Fitting a nanobody to a bacterial superoxide dismutase

A surface that mixes aromatic rings with charged groups poses a double problem: a binder has to cover the rings without stranding the charges away from water or a partner. The site studied here, on a superoxide dismutase from Carnobacteriaceae, was of this kind, with loops rich in aromatic residues beside strands bearing lysines and aspartates.

Target sequence, possibly a single domain: MYQVVTLFGEYEPWWFFEDWKEEIVSFEQFDSFSEANQNYHEKYIKLIGDYENYVTKKHYLTAFWNEEEKRYCEDCEDDIQLFHSIMLLKEEKPMEINHQVGSV

Starting nanobody (VHH): EVQLVESGGGLVQPGGSLRLSCAASGFTSDKFYMSWVRQAPGKGLEWVAVIIGEEGGTDYVDSVKGRFTISRDNAKKSLYLQMNSLRAEDTAVYYCARNKPGGYYGDISAISVRGQGTLVTVSS

Structure prediction before any mutation:
């Protein structure tokens, strides 16, 4: 099973801390990689149009942000950057894609 | 007042190792991102490594992955960078830094506090 997950919160999507699912905005599940990949790409294209800043890790974990979108953190006594993120997961985990399979 | 004091720099041959230390004082929260950044001669600041959260998530710039290890001792309020397999391109002033939570940790402008730095020279 493949999942396309969107998130909104104080962390980039790739940390997977114990409570990471609390940031989930949408969770969609697919039997095939092809359907999941198309769904991820559609969301990616929309977010690219709305946000000037983004970083992708491991091909399918992408954080998007605008510097103006922050939340005050009392523990920090400062503003925290908020991220809009999308992920394509397999069995709720990052996919391992390696162009150099078999490299020493 | 927040203070960060780096130590452990020096002259080392290529392939050698160094361990940098950073003593932090003046803050009690472990919710900040703590990082190492460096400035090579004639270049701007480059983010090197970060440690985040109570669970100690870590990330590194690609050029140091597998060679450098960031770690933290919250009881001692200390941050460390173990540097192995050093190369000439690792020569830089290394700074301990607290990233402000209001930015992406890979963005150098997210640094709110840093120390005076410790020089690492990798040369034959």
């Amino acid at each position: 099973m493949y999942q396309v997950v969107t998130l909104f919160g104080e962390y980039e999507p790739w940390w997977f801390f114990e409570d990471w699912k609390e940031e989930i905005v949408s969770f969609e599940q697919f039997d095939s990689f092809s359907e999941a990949n198309q769904n991820y790409h559609e969301k990616y294209i929309k977010l690219i149009g709305d946000y000037e800043n983004y970083v992708t890790k491991k091909h399918y974990l992408t954080a998007f942000w605008n510097e103006e979108e922050k939340r005050y953190c009392e523990d920090c006594e400062d503003d925290i950057q908020l991220f809009h993120s999308i992920m394509l997961l397999k069995e709720e985990k990052p996919m391992e894609i390696n162009h150099q399979v078999g490299s020493v | 007042e927040v203070q960060l004091v780096e130590s452990g720099g020096g002259l080392v041959q290529p392939g050698g190792s160094l361990r940098l230390s950073c003593a932090a004082s003046g803050f009690t929260s472990d919710k900040f991102y703590m990082s190492w950044v460096r400035q090579a001669p004639g270049k701007g600041l480059e983010w090197v490594a970060v440690i985040i959260g109570e669970e100690g998530g870590t990330d590194y710039v690609d050029s140091v992955k597998g060679r450098f290890t960031i770690s933290r001792d919250n009881a001692k309020k200390s941050l460390y960078l173990q540097m192995n397999s050093l190369r000439a391109e690792d020569t830089a002033v290394y700074y301990c830094a607290r990233n402000k939570p209001g930015g992406y940790y890979g963005d150098i402008s997210a640094i709110s506090v840093r120390g005076q730095g410790t020089l690492v020279t990798v040369s034959s």

All structures and binding effects here were computed predictions, and experiments might show otherwise. Residues were numbered sequentially along each chain, without an antibody scheme.

In the starting model, the binder's CDR2 lay against target Tyr11, Trp15 and Phe17, while CDR1 reached Glu12 and Cys76. CDR3 stretched from the target's Trp14 to the strand carrying Asp79, Ile80 and Gln81. Each mutant was built on, and compared with, the best design so far, called the current lead.

Introducing Y105R was predicted to lower binding sharply. In CDR3, Tyr105 had rested against target Glu12, Trp14 and Trp15 and hydrogen-bonded to Trp14. The arginine mutant could not be placed reliably on the target, suggesting that a positive charge near Glu12 was no replacement for the phenol ring.

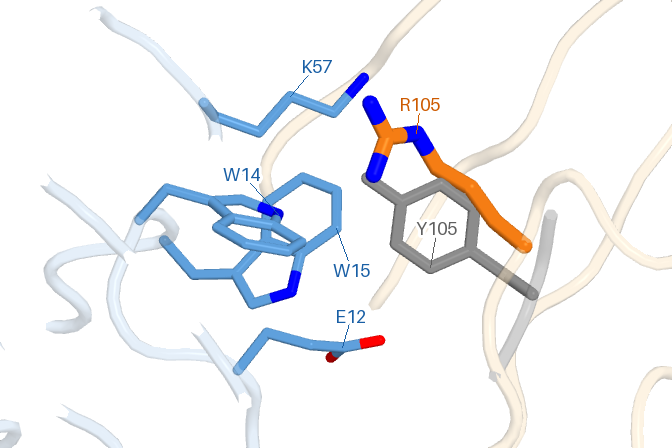
Y105R beside target Glu12, Trp14, Trp15 and Lys57, with the old side chain gray, the new one orange and target residues blue. The close-ups each come from a single predicted structure, whose polar contacts are dashed; a bond that most other predictions lack is treated as absent in the text.

With T58W/D59E on the binder, predicted affinity fell far below the current lead's. In CDR2, Thr58 had only grazed target Trp15, while Asp59 formed a salt bridge with Lys57. No dependable complex emerged. The bulky indole may have crowded the interface, or the longer acid may have misplaced its charge.

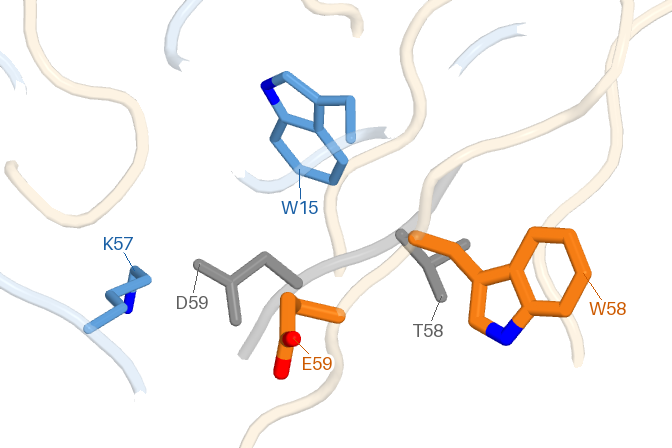
T58W/D59E with target Trp15 and Lys57.

Swapping in P101Q/G103Y left a much weaker predicted binder. Pro101 in CDR3 had contacted target Cys76 and Ile80 and shared a backbone hydrogen bond with Gln81, which the binder's Gly103 brushed. The mutant's placement was uncertain. Proline restricts a backbone and glycine permits unusual turns, so either substitution could have reshaped the loop.

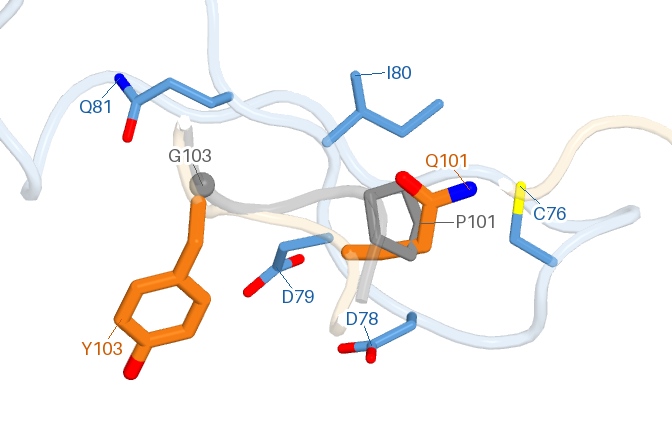
P101Q/G103Y near target Cys76, Ile80 and Gln81.

On this prediction, I52S/E54S would make binding far weaker. Ile52 in CDR2 had nestled among target Tyr11, Trp15 and Phe17, whereas the binder's Glu54 had no lasting partner. The mutant found no convincing fit. Trading a hydrophobic side chain for a small polar one at 52 seemed the likelier cause, though it was not tested alone.

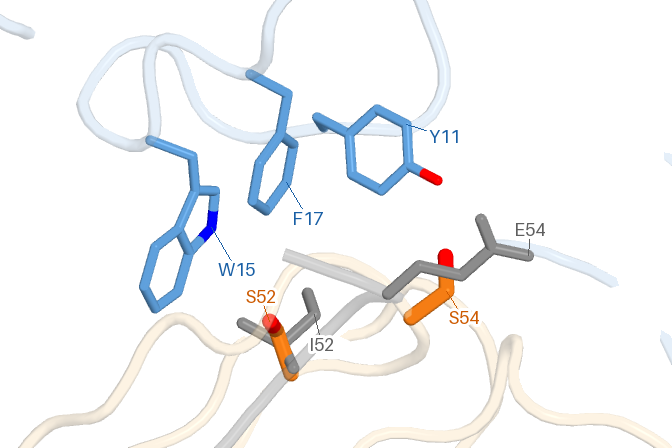
I52S/E54S with target Tyr11, Trp15 and Phe17.

G102E/Y104I was flagged as probably much looser than the current lead in the model. The backbone of binder Gly102 had hydrogen-bonded to target Lys70 and the Asp79 backbone, and Tyr104 had lain against Glu12, Trp14, Val55 and Trp65. No reliable arrangement remained. Glutamate may have disturbed the backbone pairing, and isoleucine may have been too short to replace the ring.

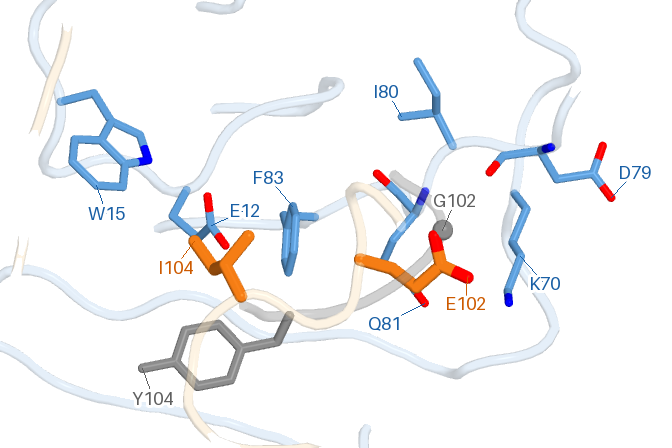
G102E/Y104I laid onto the earlier design's pose, near target Glu12, Lys70, Asp79 and Phe83.

Introducing Y105F lowered predicted binding steeply. Phenylalanine retained the ring that had met target Glu12, Trp14 and Trp15, yet the complex could no longer be modelled with confidence. Because only a hydroxyl was removed, the result pointed to the hydrogen bond with Trp14 as important. Even a conservative substitution can remove a group that an interface relies on.

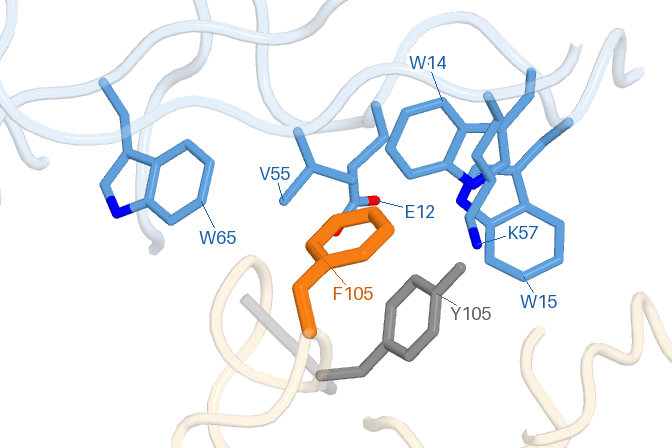
Y105F overlaid on the earlier design's pose, with target Glu12, Trp14 and Trp15.

For the P101E/Y105W mutant, computed affinity decreased greatly, and its position on the target was unresolved. Glutamate at binder position 101 would bring negative charge near target Asp78 and Asp79. Tryptophan at 105 would offer Trp14 a larger ring without the tyrosine hydroxyl. Either could have been responsible.

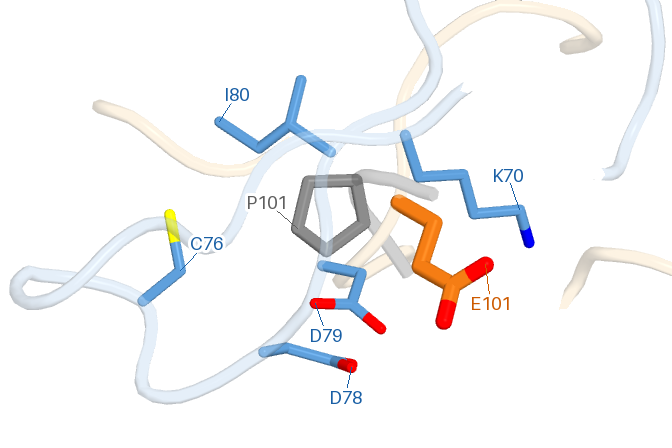
P101E laid onto the earlier design's pose, beside target Cys76, Asp78, Asp79 and Ile80.

Swapping in F32M/I52F left the nanobody a weaker binder in the model. Met32 in CDR1 still touched target Cys76, and Phe52 still met Tyr11, Trp15 and Phe17. Elsewhere, binder Arg98 gained a salt bridge to target Asp78, and binder Asp107 no longer sat near the like charge of Glu67, but Gly102 lost its hydrogen bond to target Lys70. These mixed changes did not clearly explain the decline.

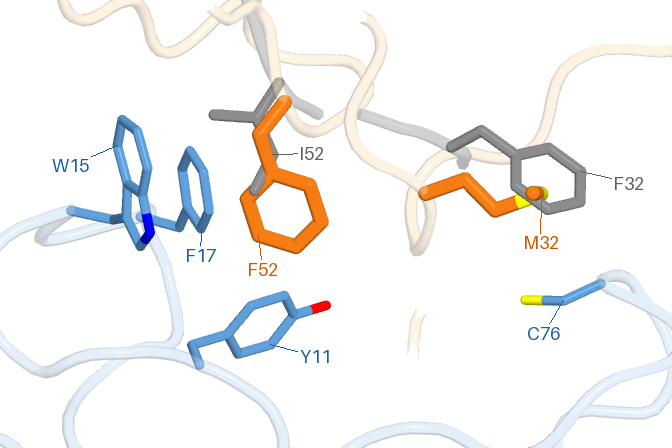
F32M/I52F with target Tyr11, Trp15, Phe17 and Cys76.

Y33M, as predicted, would make binding much weaker. Tyr33 in CDR1 had hydrogen-bonded to target Glu12, and the mutant yielded no trustworthy complex. Methionine cannot donate such a bond, although losing the ring might also have unsettled the binder's own loops.

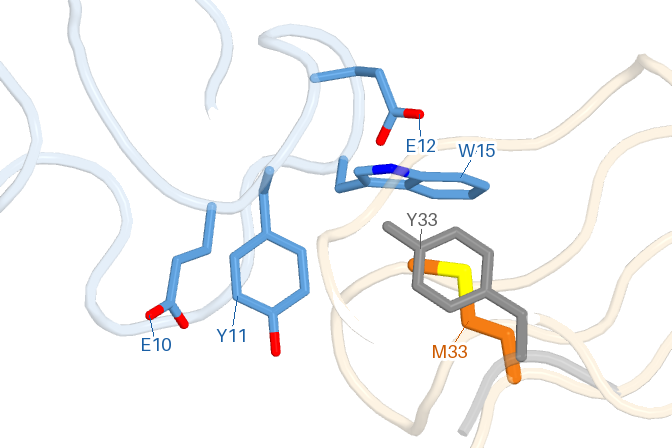
Y33M superposed on the earlier design's pose, near target Glu10, Tyr11, Glu12 and Trp15.

The prediction flagged D59T/Y104D as probably far looser than the current lead. Threonine removed the charge that had paired with target Lys57. Aspartate put a small acid where a ring had covered target Trp14, Val55 and Trp65, close to the acidic Glu12. Both were plausible liabilities, and no clear binding mode survived.

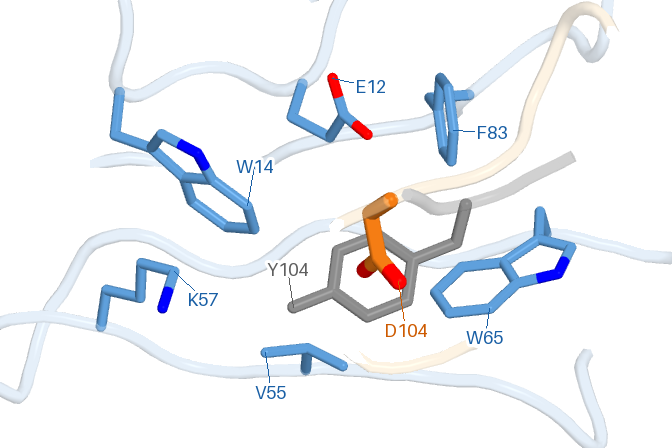
Y104D laid onto the earlier design's pose, among target Glu12, Trp14, Val55 and Trp65.

Introducing I52L/Y105W was expected to lower binding greatly, and the mutant had no well-defined placement. Leucine kept a hydrophobic group at the position facing target Trp15 and Phe17, while tryptophan again replaced the tyrosine bonded to Trp14. Earlier results made position 105 the stronger suspect. The starting design was still the current lead.

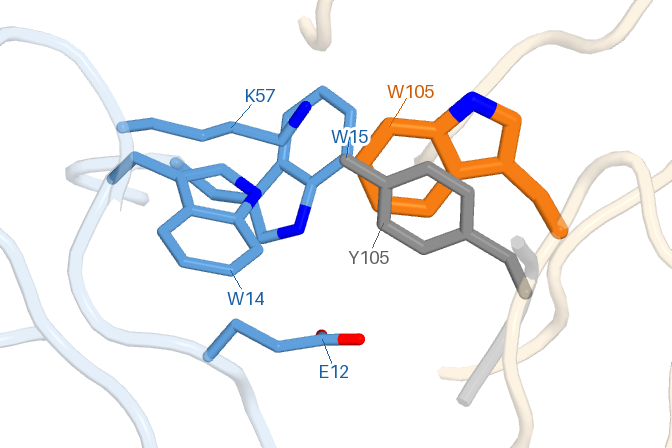
Y105W with target Glu12, Trp14, Trp15 and Lys57.

With P101K on the binder, predicted affinity increased, and this mutant became the current lead. Lys101 gave up proline's contact with target Cys76 but kept the packing against Ile80 and the backbone bond to Gln81. Proline was therefore dispensable. A positive charge may have suited the nearby target Asp78 and Asp79, though no new salt bridge appeared to confirm this.

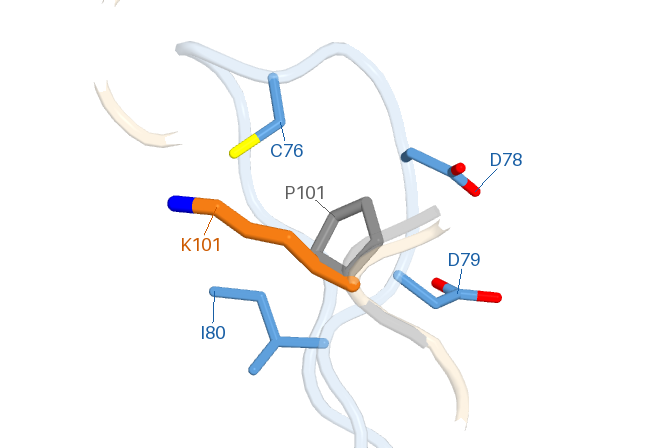
P101K beside target Cys76, Asp78, Asp79 and Ile80.

Swapping in E55N/Y105V left a far weaker predicted binder, with no credible fit to the site. Glu55 in CDR2 had leaned on target Phe17 and hydrogen-bonded to the Glu18 backbone, despite that residue's like charge. Any relief from neutralizing it was apparently outweighed, perhaps because valine offered target Trp14 and Trp15 neither ring nor hydroxyl.

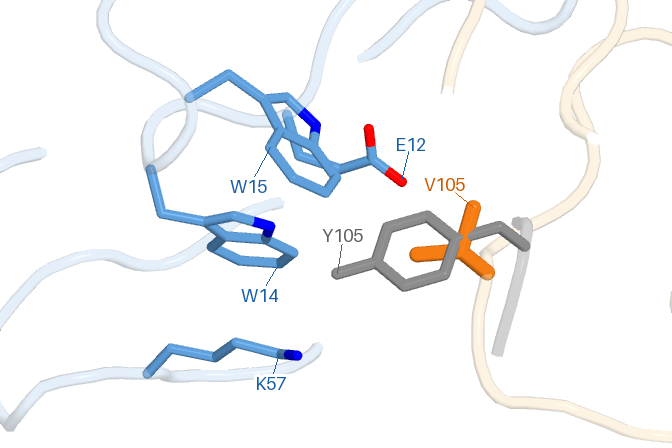
Y105V near target Glu12, Trp14, Trp15 and Lys57.

On this prediction, G106E would make binding weaker. Gly106 in CDR3 had lacked a steady partner, and glutamate formed a salt bridge with target Lys57. Binder Lys31 and Phe32 also picked up contact with Cys76, and Tyr33 regained a bond to Glu12 that the current lead lacked. However, Gly102 lost its backbone bond to target Asp79, and Tyr104 its contact with Glu12. The gains may have come at the expense of CDR3's seating, and the mutant was set aside.

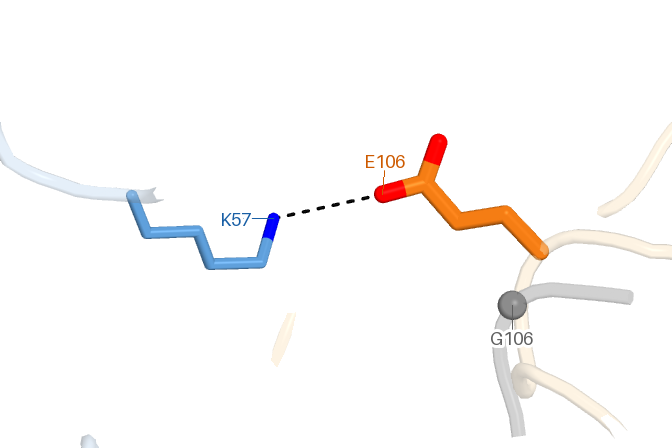
G106E with target Lys57.

K101R/G106E was flagged in the model as probably tighter than the current lead, and both substitutions were carried forward. Arg101 preserved the contact with target Ile80 and the backbone bond to Gln81. Glu106 again paired with target Lys57, this time without the losses elsewhere. Since G106E alone had been unfavorable, arginine made the difference in this background, although whether it needed the glutamate was untested.

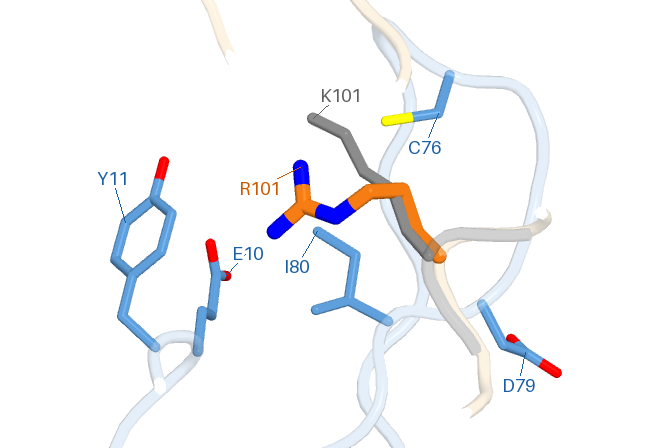
K101R among target Glu10, Tyr11, Cys76, Asp79 and Ile80.

Introducing D59R/G102F cut predicted binding severely and left the complex ill defined. Binder Asp59 had touched target Trp15 and paired with Lys57, which arginine would tend to repel. Phenylalanine added bulk where the Gly102 backbone had approached target Lys70 and Asp79. Either charge reversal or crowding could have accounted for the loss.

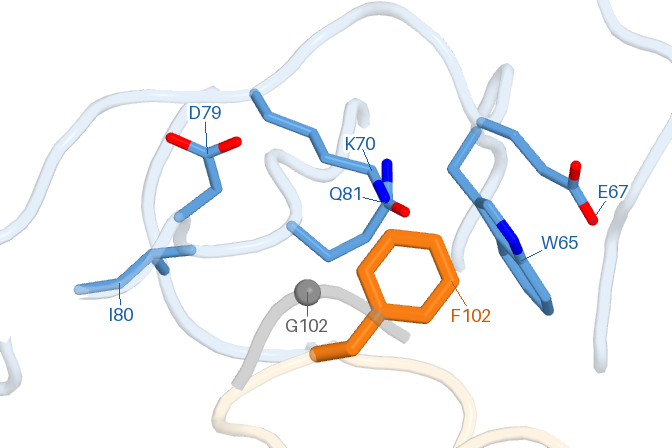
G102F overlaid on the earlier design's pose, near target Trp65, Lys70, Asp79 and Gln81.

In the I52L/T58V mutant, computed affinity increased, making it the current lead. Leu52 stayed against target Trp15 and Phe17 but no longer met Tyr11, and Val58 skimmed Trp15 much as threonine had. These contacts did not explain the gain, and neither substitution could be credited alone. Leucine's acceptance here did support the idea that Y105W had been the problem in I52L/Y105W.

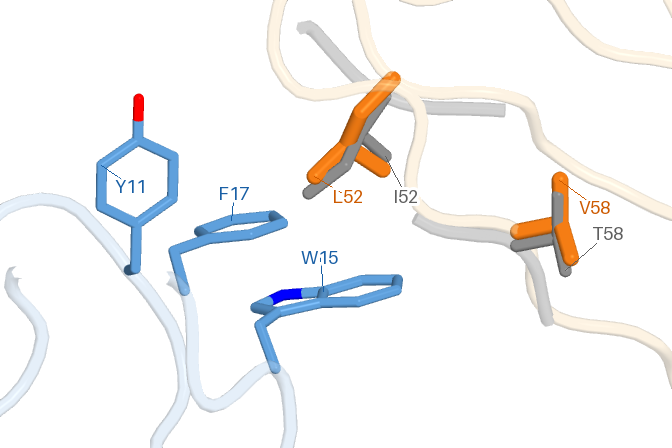
I52L/T58V with target Tyr11, Trp15 and Phe17.

Swapping in E55I/Y104W left the nanobody a much weaker predicted binder, and the pair was discarded. Ile55 kept contact with target Tyr11 and Phe17 and added Trp15, but lost the hydrogen bond that Glu55 had by then formed to Tyr11. Trp104 retained most of tyrosine's neighbors but lost target Phe83. Binder Leu52 came away from Trp15 and Phe17, while CDR1 gained contacts with Cys76 and Glu12. The nanobody seemed to have shifted into a poorer fit.

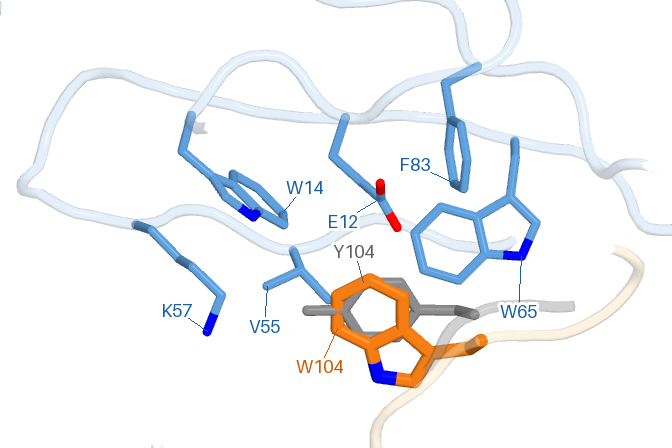
Y104W among target Glu12, Trp14, Val55, Trp65 and Phe83.

The best design overall carried I52L/T58V/P101R/G106E. It was predicted to bind far better than the starting nanobody, with a confidently modelled interface.

Final sequence: EVQLVESGGGLVQPGGSLRLSCAASGFTSDKFYMSWVRQAPGKGLEWVAVILGEEGGVDYVDSVKGRFTISRDNAKKSLYLQMNSLRAEDTAVYYCARNKRGGYYEDISAISVRGQGTLVTVSS

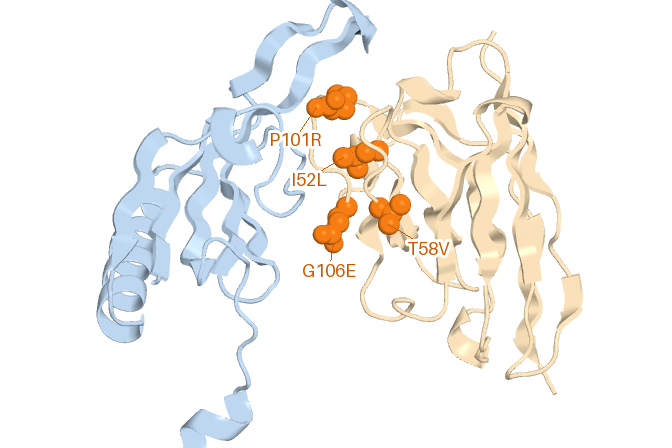
The whole final complex, with the target pale blue, the binder pale orange and side chains that differ from the start as orange spheres.

For this target, the predictions favored an interface centered on CDR3. Tyr105 lay against target Glu12, Trp14 and Trp15 with a hydrogen bond to Trp14, and even phenylalanine could not replace it. Tyr104 covered target Glu12, Trp14, Val55, Trp65 and Phe83, while Gly102 offered its backbone to Lys70 and Asp79. Both looked worth keeping, though neither was changed alone. Position 101 favored a long, positive side chain. In the final model, arginine there met target Ile80, kept the backbone pairing with Gln81 and hydrogen-bonded to the Glu10 backbone.

Around that center, the predictions favored an aliphatic residue at binder position 52 against target Trp15 and Phe17, with leucine alongside Val58 faring best. They also favored keeping Glu55 for its bond to target Tyr11, and placing acids at 59 and 106 around Lys57, the latter only together with Arg101. Binder Tyr33 was best left in place, even though its bond to Glu12 was absent from the final model.

The predictions argued against replacing either CDR3 tyrosine and, on the evidence of paired substitutions, against large rings at 52, 58, 102 or 103, serine at 52, or changes to Asp59. They also warned against accepting a new salt bridge when it came with the loss of a backbone hydrogen bond at Gly102.